Q: What surface does the binder cover on this target, an acyl-CoA thioesterase from an Anaerolineales bacterium?

Target: MISRDQFLFFQPLTVQYAELDGQGIVFYGNYLTYYDIAINEYIRATGLDYAAWVAQTGLDFNVVKATVEYKTPLKLGADLAVGVELARSGRSSLTWQLAIFPAEGSEPMAIGEVIWVCADQSSFSSRPVPDEIRDRLQSLSRVINV

Starting minibinder: DESEEKEKRLERKIKFLEEILEAYEQQYQQLQEQLKRARERRGDGGGGDDDDEEERKIERRLKFVEENYEAAQRKLQEIEEKLKEAEEQQ

Backbone model:
């Protein structure tokens, strides 16, 4: 069960008109945009200069899977808290857990996972996640890989 | 040595969390300054619905920075305890 208390990091977002579908709720695909924004802000909060790291190493992460479970529709002007954590990491992979909460309250309005694979930019071959990067990205998450 | 590697990883995580907490403190101070300026604009007789909304947005951001700071601080304490335990087992 996903709870608000498991997250150490929340990204505030407010639903904008351009994000709605013809029925007046957030278009289901825009949840992935919310997740991406929140992951990038999480990474910024850890202090990682992502662009510099990519340029220095020639490594990058590719999204290989994303899931969304829709629980409560998101409406225009809703103030949201998107919780983000690094739930699991493998040799070459990172699994992000996300949940969208109202700004006040503990019941998730959506949950999801996003899976990244570390790869060489030129060859697209998978590569191990460097330990320092893994440790930095885990610093705002309850999961400790020790 | 596995024990030495565990301690090194814990030490790196402590360093990262200390950097994160410092950044949150700086962000908090900047938002407090922004809030003060927004309130001064309201007090100058320029207040309106837009100024009230700006103050509320800044207040929400302050609340989230506070929550994130407190969570990171609790995590730092947890990791410091684990490092102490690992050091005592040597």
């Amino acid at each position: 069960m996903i709870s608000r208390d498991q997250f150490l990091f929340f990204q505030p977002l407010t639903v904008q008109y351009a994000e709605l579908d013809g029925q007046g709720i957030v278009f289901y695909g825009n949840y992935l945009t919310y997740y991406d924004i929140a992951i990038n802000e999480y990474i910024r909060a850890t202090g990682l200069d992502y662009a510099a790291w990519v340029a220095q190493t020639g490594l990058d992460f590719n999204v290989v899977k994303a899931t969304v479970e829709y629980k409560t529709p998101l409406k225009l002007g809703a103030d949201l808290a998107v919780g983000v954590e690094l739930a699991r990491s493998g040799r070459s992979s990172l699994t992000w857990q996300l949940a969208i909460f109202p700004a006040e309250g503990s019941e998730p309005m959506a949950i999801g996972e996003v899976i990244w694979v570390c790869a060489d930019q030129s060859s697209f071959s998978s590569r191990p996640v460097p330990d320092e990067i893994r440790d930095r990205l885990q610093s705002l998450s309850r999961v400790i890989n020790v | 040595d596995e024990s030495e590697e565990k301690e090194k990883r814990l030490e790196r995580k402590i360093k990262f969390l200390e950097e994160i907490l410092e950044a949150y403190e700086q962000q908090y101070q900047q938002l407090q300054e922004q809030l003060k300026r927004a309130r001064e604009r309201r007090g100058d007789g320029g207040g309106g619905d837009d100024d009230d909304e700006e103050e509320r947005k800044i207040e929400r951001r302050l609340k989230f920075v506070e929550e994130n700071y407190e969570a990171a601080q609790r995590k730092l304490q947890e990791i410091e305890e684990k490092l102490k335990e690992a050091e005592e087992q040597q």

A: The binder's first helix lies along the target's C-terminal helix and tail, while its second runs past target residues Leu8 to Pro12 and a strand carrying Asp79. All structures and binding effects here are computed, with none measured. Each design mutates the reference, meaning the best binder so far.

Q: In the first helix, Lys6 touches target Val146, Arg12 pairs with target Asp135, and Ile20 rests on target Thr46 and Leu140. Should I expect lysine 6 to tyrosine, arginine 12 to asparagine and isoleucine 20 to glutamate to boost binding?

A: No, expect a steep decline, with no reliable placement on the target. Losing a salt bridge and putting charge against a leucine could both hurt, but their effects can't be separated.

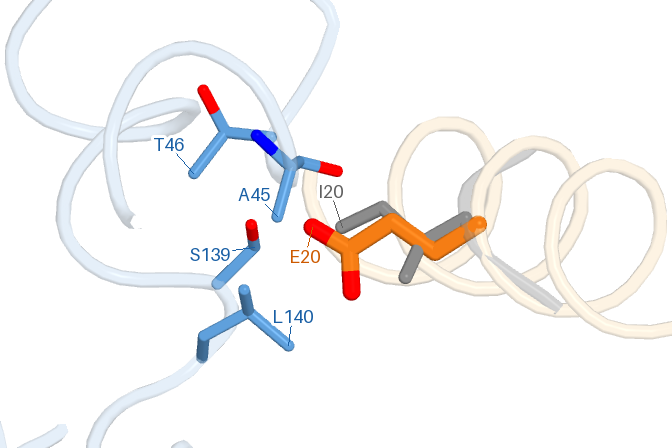
Isoleucine 20 to glutamate, overlaid on the earlier pose near target Thr46 and Leu140, with the old side chain gray, the new orange and the target blue. Here and below, any dashes link polar atoms that lie close in one sampled model; the text follows the consensus of the predictions, so the two can differ.

Q: Binder Phe16 lies against target Asp135 and Arg136. Which direction does predicted binding move with phenylalanine 16 to methionine?

A: Downward. The pose becomes uncertain, so contacts offer no explanation.

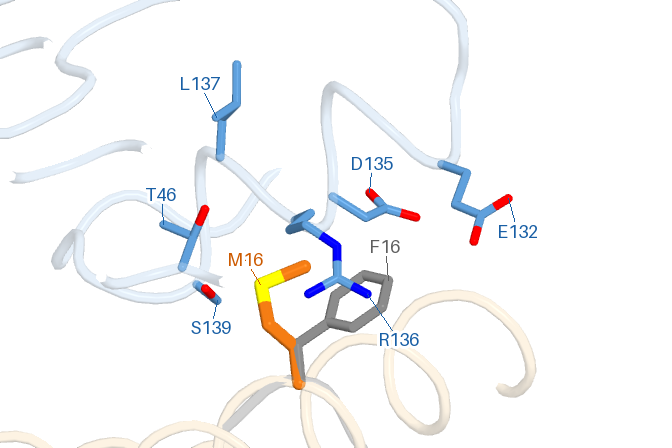
Phenylalanine 16 to methionine, overlaid on the earlier pose near target Asp135 and Arg136.

Q: Is predicted binding gained or reduced with arginine 12 to alanine alone, at the bridge to target Asp135?

A: Reduced, and the binder has no dependable position. Alanine cannot pair with aspartate, so that bridge probably helps hold the starting design.

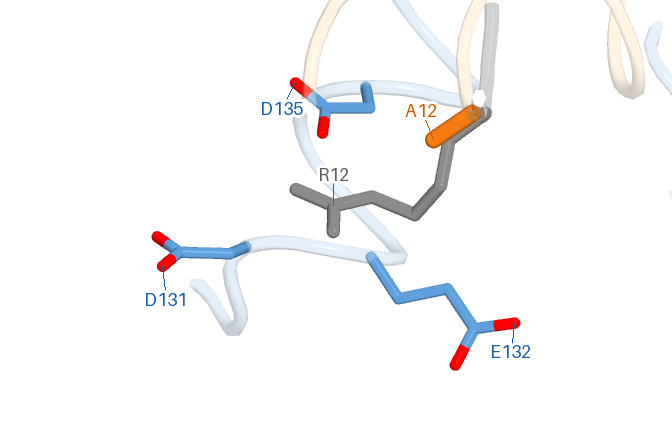
Arginine 12 to alanine, overlaid on the earlier pose near target Glu132 and Asp135.

Q: In the second helix, Asn68 touches target Phe9 and hydrogen bonds to Phe10's backbone. Lys75 touches target Leu8 and Ile144 and bonds to Arg142's backbone. Does predicted binding survive asparagine 68 to methionine and lysine 75 to aspartate, plus isoleucine 20 to methionine beside target Leu140?

A: No, it weakens, and the pose is unresolved. Two side chains that donate hydrogen bonds to the target's backbone disappear, a plausible cost, though no single mutation can be blamed.

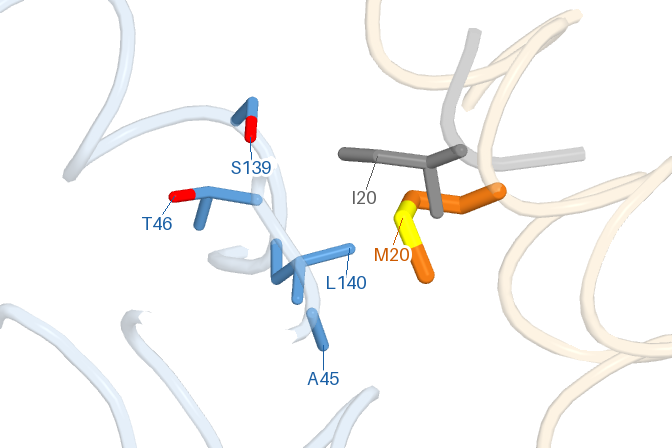
Isoleucine 20 to methionine near target Thr46 and Leu140.

Q: Binder Ala71 sits on target Leu8, while Ala72 and Lys82 graze target Leu140 and Ile144, respectively. Do alanine 71 to glutamate, alanine 72 to isoleucine and lysine 82 to arginine reduce predicted binding?

A: Yes, they reduce it, leaving no trustworthy arrangement. Larger side chains replacing the two alanines may crowd the interface.

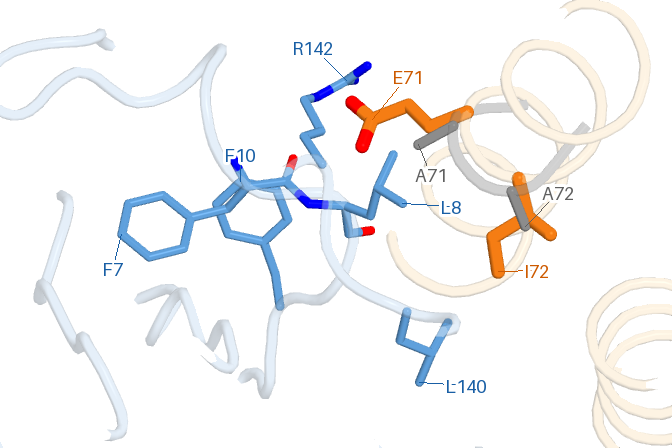
Alanine 71 to glutamate and alanine 72 to isoleucine near target Leu8 and Leu140.

Q: Binder Leu17 meets target Ser139, and Lys82 brushes target Ile144. Would ordering leucine 17 to histidine with lysine 82 to methionine give me a better predicted binder?

A: No, a worse one. Its placement is too uncertain to show why.

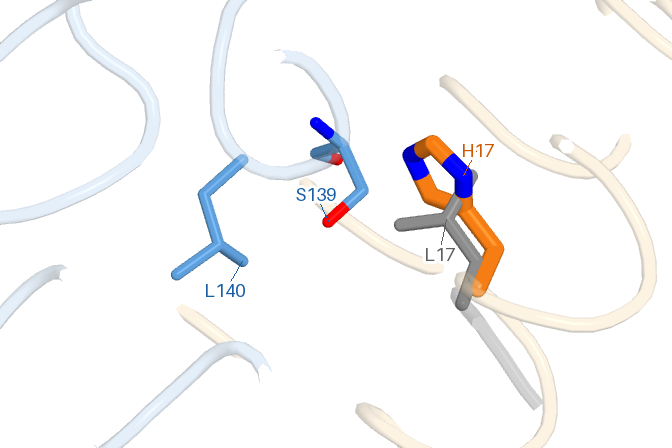
Leucine 17 to histidine near target Ser139 and Leu140.

Q: Should I expect lysine 75 to arginine, where the binder meets target Leu8, Ile144 and the Arg142 backbone, to boost binding?

A: Yes, a boost is likely, and this becomes the reference. Arginine keeps those contacts, lies against target Arg142 and also bonds to Ser141's backbone. Its broad guanidinium group probably suits the loop's carbonyls. Salt bridges also appear from binder Arg9 to target Asp135 and binder Glu78 to target Arg142.

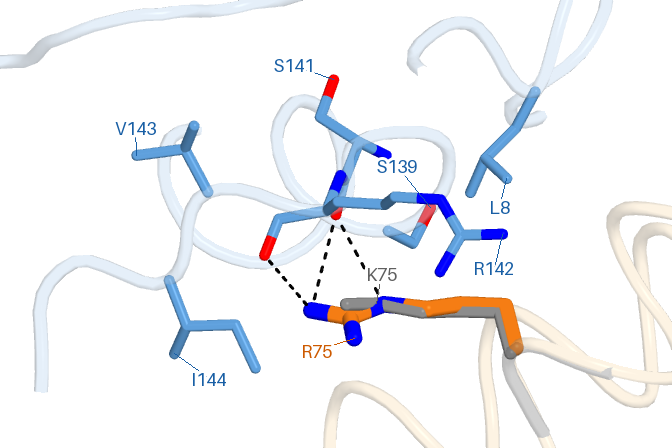
Lysine 75 to arginine near target Leu8, Ser141, Arg142 and Ile144.

Q: Binder Phe16 now touches target Glu132, Asp135 and Arg136. Which direction does predicted binding move with phenylalanine 16 to tyrosine?

A: Downward. Tyrosine keeps target Asp135 and Arg136 but loses Glu132. The added hydroxyl may make the ring harder to accommodate.

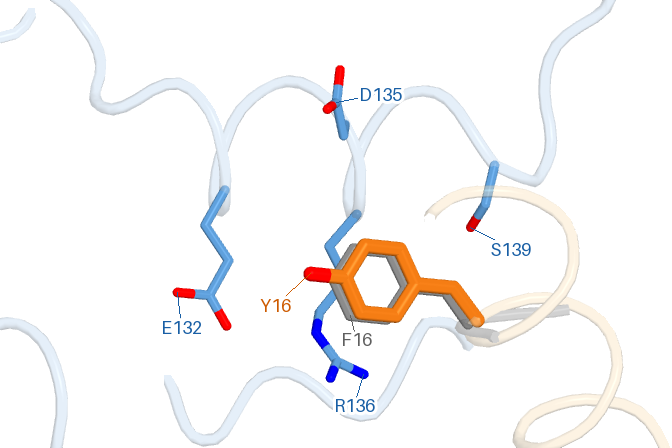
Phenylalanine 16 to tyrosine near target Glu132, Asp135 and Arg136.

Q: Binder Asn68 bonds to target Phe10's backbone, and Glu78 pairs with target Arg142. Is predicted binding gained or reduced with asparagine 68 to phenylalanine and glutamate 78 to alanine?

A: Greatly reduced, with no credible pose. Neither replacement can make its predecessor's polar contact, and either loss could matter.

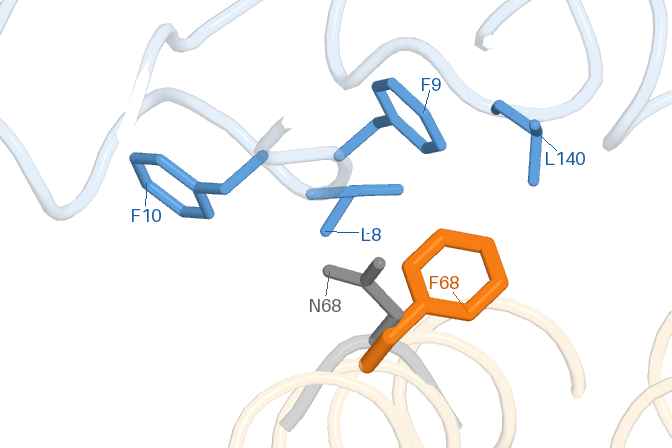
Asparagine 68 to phenylalanine near target Phe9 and Phe10.

Q: Does predicted binding survive asparagine 68 to valine alone, at that contact with target Phe9 and Phe10?

A: No, it weakens sharply, and the binder cannot be placed reliably. Valine is close to asparagine in size, but its side chain cannot hydrogen bond. That suggests the backbone bond matters, consistent with the methionine and phenylalanine designs.

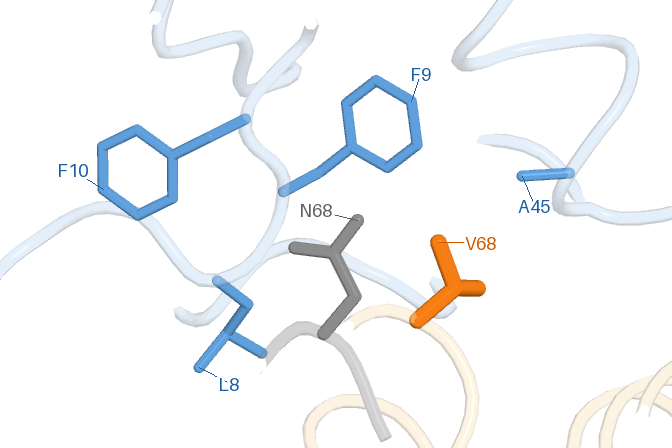
Asparagine 68 to valine near target Phe9 and Phe10.

Q: Binder Phe16 lies on target Glu132, Asp135 and Arg136, while Arg61 has no lasting contact. Do phenylalanine 16 to glutamine and arginine 61 to alanine reduce predicted binding?

A: No, they increase it, and both enter the reference. Gln16 rests on target Arg136 and Ser139, and Ala61 makes no steady contact. Binder Lys13 gains a bond to target Gln138's backbone, and binder Glu67 engages target Arg4 and Phe10. The binder's Arg9 bridge, Leu17 packing and Arg75 bond to target Ser141 disappear. A flexible amide may suit this polar patch, but the credit belongs to the pair.

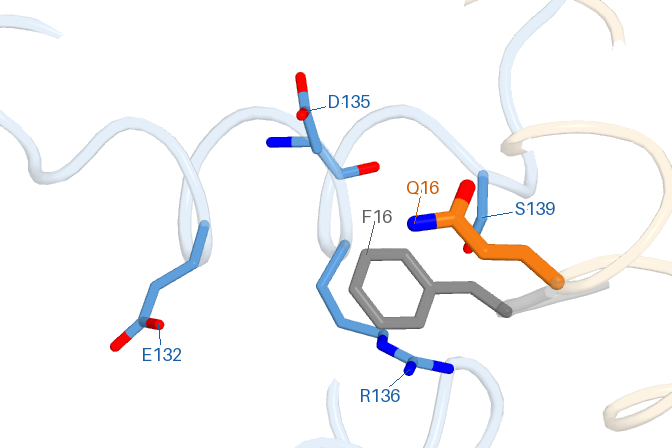
Phenylalanine 16 to glutamine near target Asp135, Arg136 and Ser139.

Q: Binder Glu67 pairs with target Arg4 and touches Phe10. Would ordering glutamate 67 to aspartate give me a better predicted binder?

A: No, a roughly equivalent one, so the reference stays. The shorter acid loses both contacts, and binder Lys63 and Phe64 let go of target Glu104 and Ala103, respectively. These contacts seem dispensable.

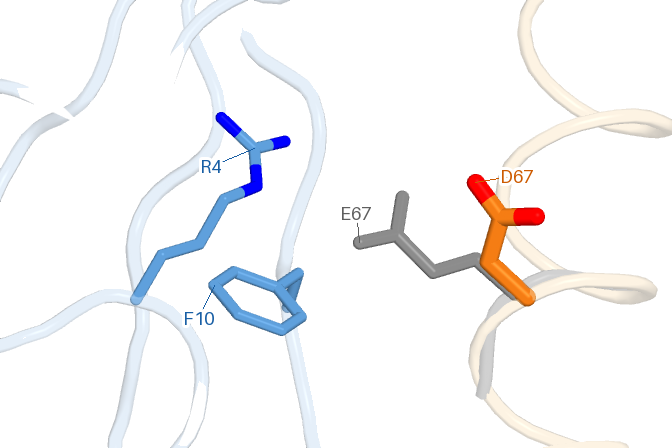
Glutamate 67 to aspartate near target Arg4 and Phe10.

Q: Binder Phe64 covers target Phe10, Pro12, Ala81 and Ala103, while Arg56 and Glu88 lack stable contacts. Should I expect arginine 56 to lysine, phenylalanine 64 to valine and glutamate 88 to alanine to boost binding?

A: No, expect little change, and the reference stands. Val64 keeps target Phe10 and Pro12, while Lys56 and Ala88 remain unengaged. Binder Arg60 gains a hydrogen bond to target Thr14, and Lys63 loses its bridge. A smaller hydrophobic residue appears sufficient at 64.

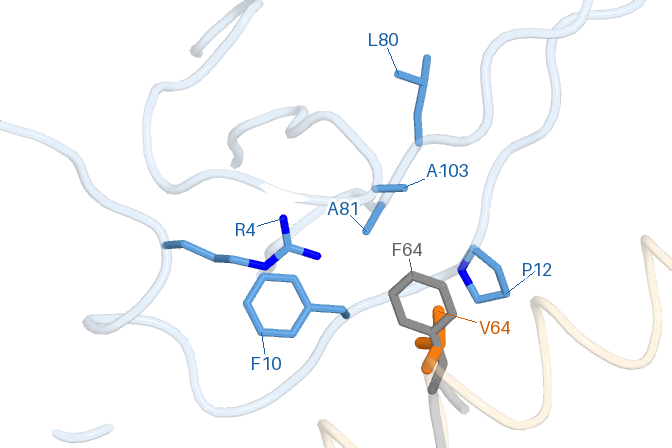
Phenylalanine 64 to valine near target Phe10, Pro12, Ala81 and Ala103.

Q: Binder Gln16 touches target Arg136 and Ser139, Ile20 touches target Thr46 and Leu140, and Lys63 pairs with target Glu104. Which direction does predicted binding move with glutamine 16 to phenylalanine, isoleucine 20 to alanine and lysine 63 to arginine?

A: Far downward. Phe16 recovers its earlier contacts and Arg63 keeps the bridge, but Ala20 only skims target Ala45 and Leu140. Binder Lys13 loses its backbone bond, although it, Leu17 and Tyr24 gain packing. Lost hydrophobic bulk at 20 is a likely contributor, as is reversing the glutamine mutation.

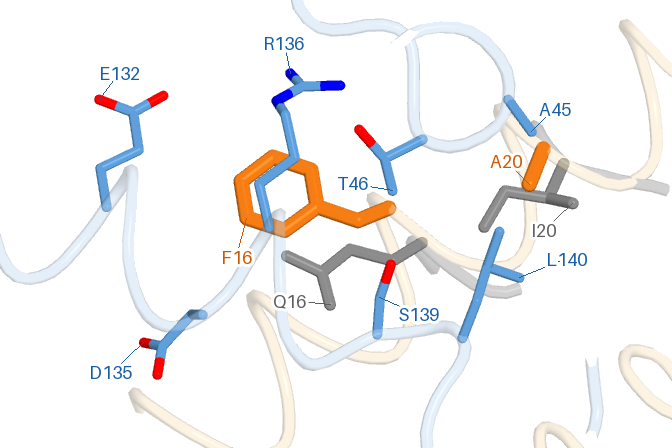
Glutamine 16 to phenylalanine and isoleucine 20 to alanine near target Thr46, Arg136 and Leu140.

Q: Binder Gly46 is in a loop with no steady contact, Arg60 pairs with target Asp79, and Phe64 covers the patch around target Pro12. Is predicted binding gained or reduced with glycine 46 to isoleucine, arginine 60 to asparagine and phenylalanine 64 to valine?

A: Gained, and all three join the reference. Asn60 touches target Asp79 and bonds to Leu80's backbone, while Val64 holds target Phe10 and Pro12. Binder Ala61 now meets target Pro12, Lys63 loses its bridge, and Ile46 stays unengaged. Shorter side chains may seat the helix closer, though no mutation is isolated, and Val64 brought no gain in its earlier combination.

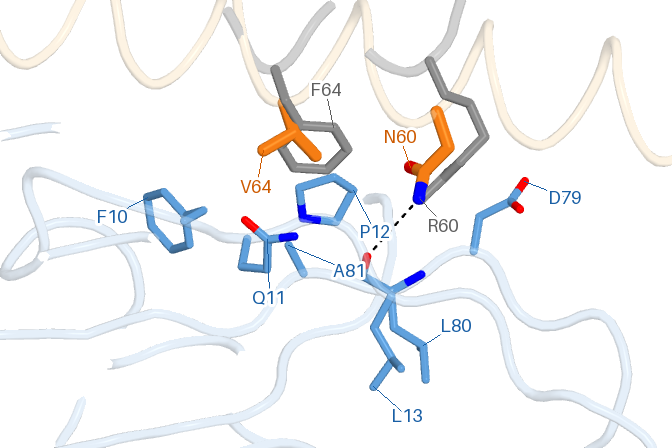
Phenylalanine 64 to valine and arginine 60 to asparagine near target Phe10, Pro12, Asp79 and Leu80.

Q: Binder Arg56 now pairs with target Asp79, and Lys63 has no regular partner. Does predicted binding survive arginine 56 to lysine and lysine 63 to arginine?

A: Yes, essentially intact, leaving the reference unchanged. Both new residues merely brush target Asp79, so the salt bridge seems optional.

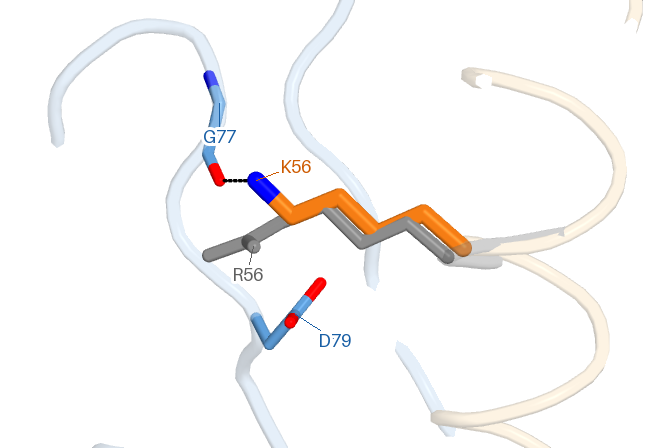
Arginine 56 to lysine near target Gly77 and Asp79.

Q: Do arginine 56 to lysine, at that same bridge, and alanine 71 to asparagine, on target Leu8, reduce predicted binding?

A: No, binding should hold about level, and the reference stays. Lys56 again grazes target Asp79. Asn71 keeps the packing and bonds to the backbone of target Phe7 and Leu8. New hydrogen bonds may only repay the cost of shedding water.

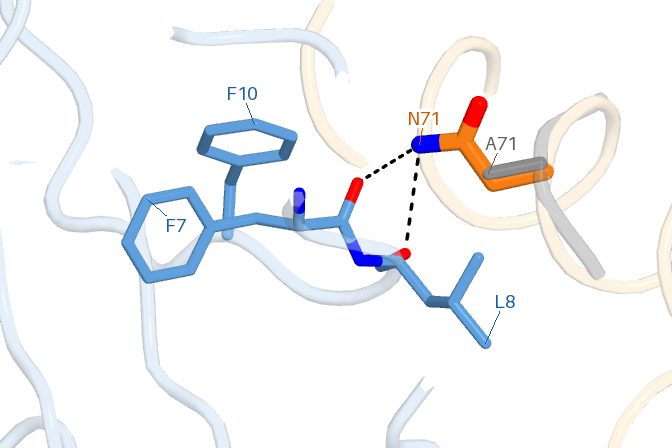
Alanine 71 to asparagine near target Phe7 and Leu8.

Q: Would ordering alanine 71 to tyrosine, at that contact with target Leu8, give me a better predicted binder?

A: No, a much worse one. Tyrosine touches target Leu8 and Phe10, but its ring probably crowds a space that accommodates alanine or asparagine.

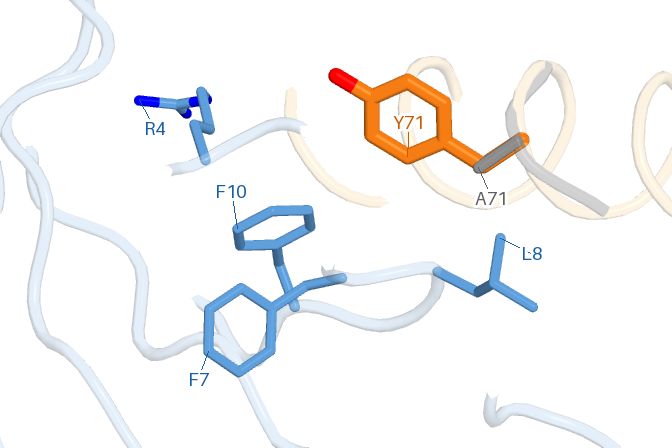
Alanine 71 to tyrosine near target Leu8 and Phe10.

Q: Which design is best overall?

A: The reference carrying Gln16, Ile46, Asn60, Ala61, Val64 and Arg75. It has a confidently modelled interface and is predicted to bind far better than the start.

Its sequence: DESEEKEKRLERKIKQLEEILEAYEQQYQQLQEQLKRARERRGDGIGGDDDDEEERKIENALKVVEENYEAAQRRLQEIEEKLKEAEEQQ

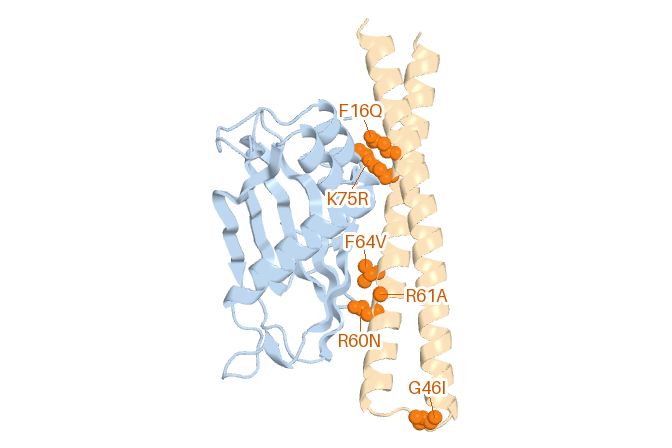
The final complex, with the target pale blue, the binder pale orange and side chains that differ from the start as orange spheres.

Q: What does this target want from a binder?

A: The predictions most clearly favor Asn68, bonding to target Phe10's backbone, and Arg75, against target Leu8 and Arg142. With less certainty, they favor Asn60 at target Leu80's backbone, compact hydrophobic Ala61 and Val64 over target Pro12, and Ile20 on target Thr46 and Leu140. Polar Gln16 also features, bonding to target Asp135 in the final model.

Binder Glu19 and Glu78 pair with target Arg136 and Arg142, though neither is tested alone, while the bridges from binder Arg56 and Glu67 look expendable. The predictions argue against hydrophobic replacements at binder position 68, a large ring at 71, methionine or tyrosine at 16 and, more tentatively, removing Arg12 or shrinking or charging position 20.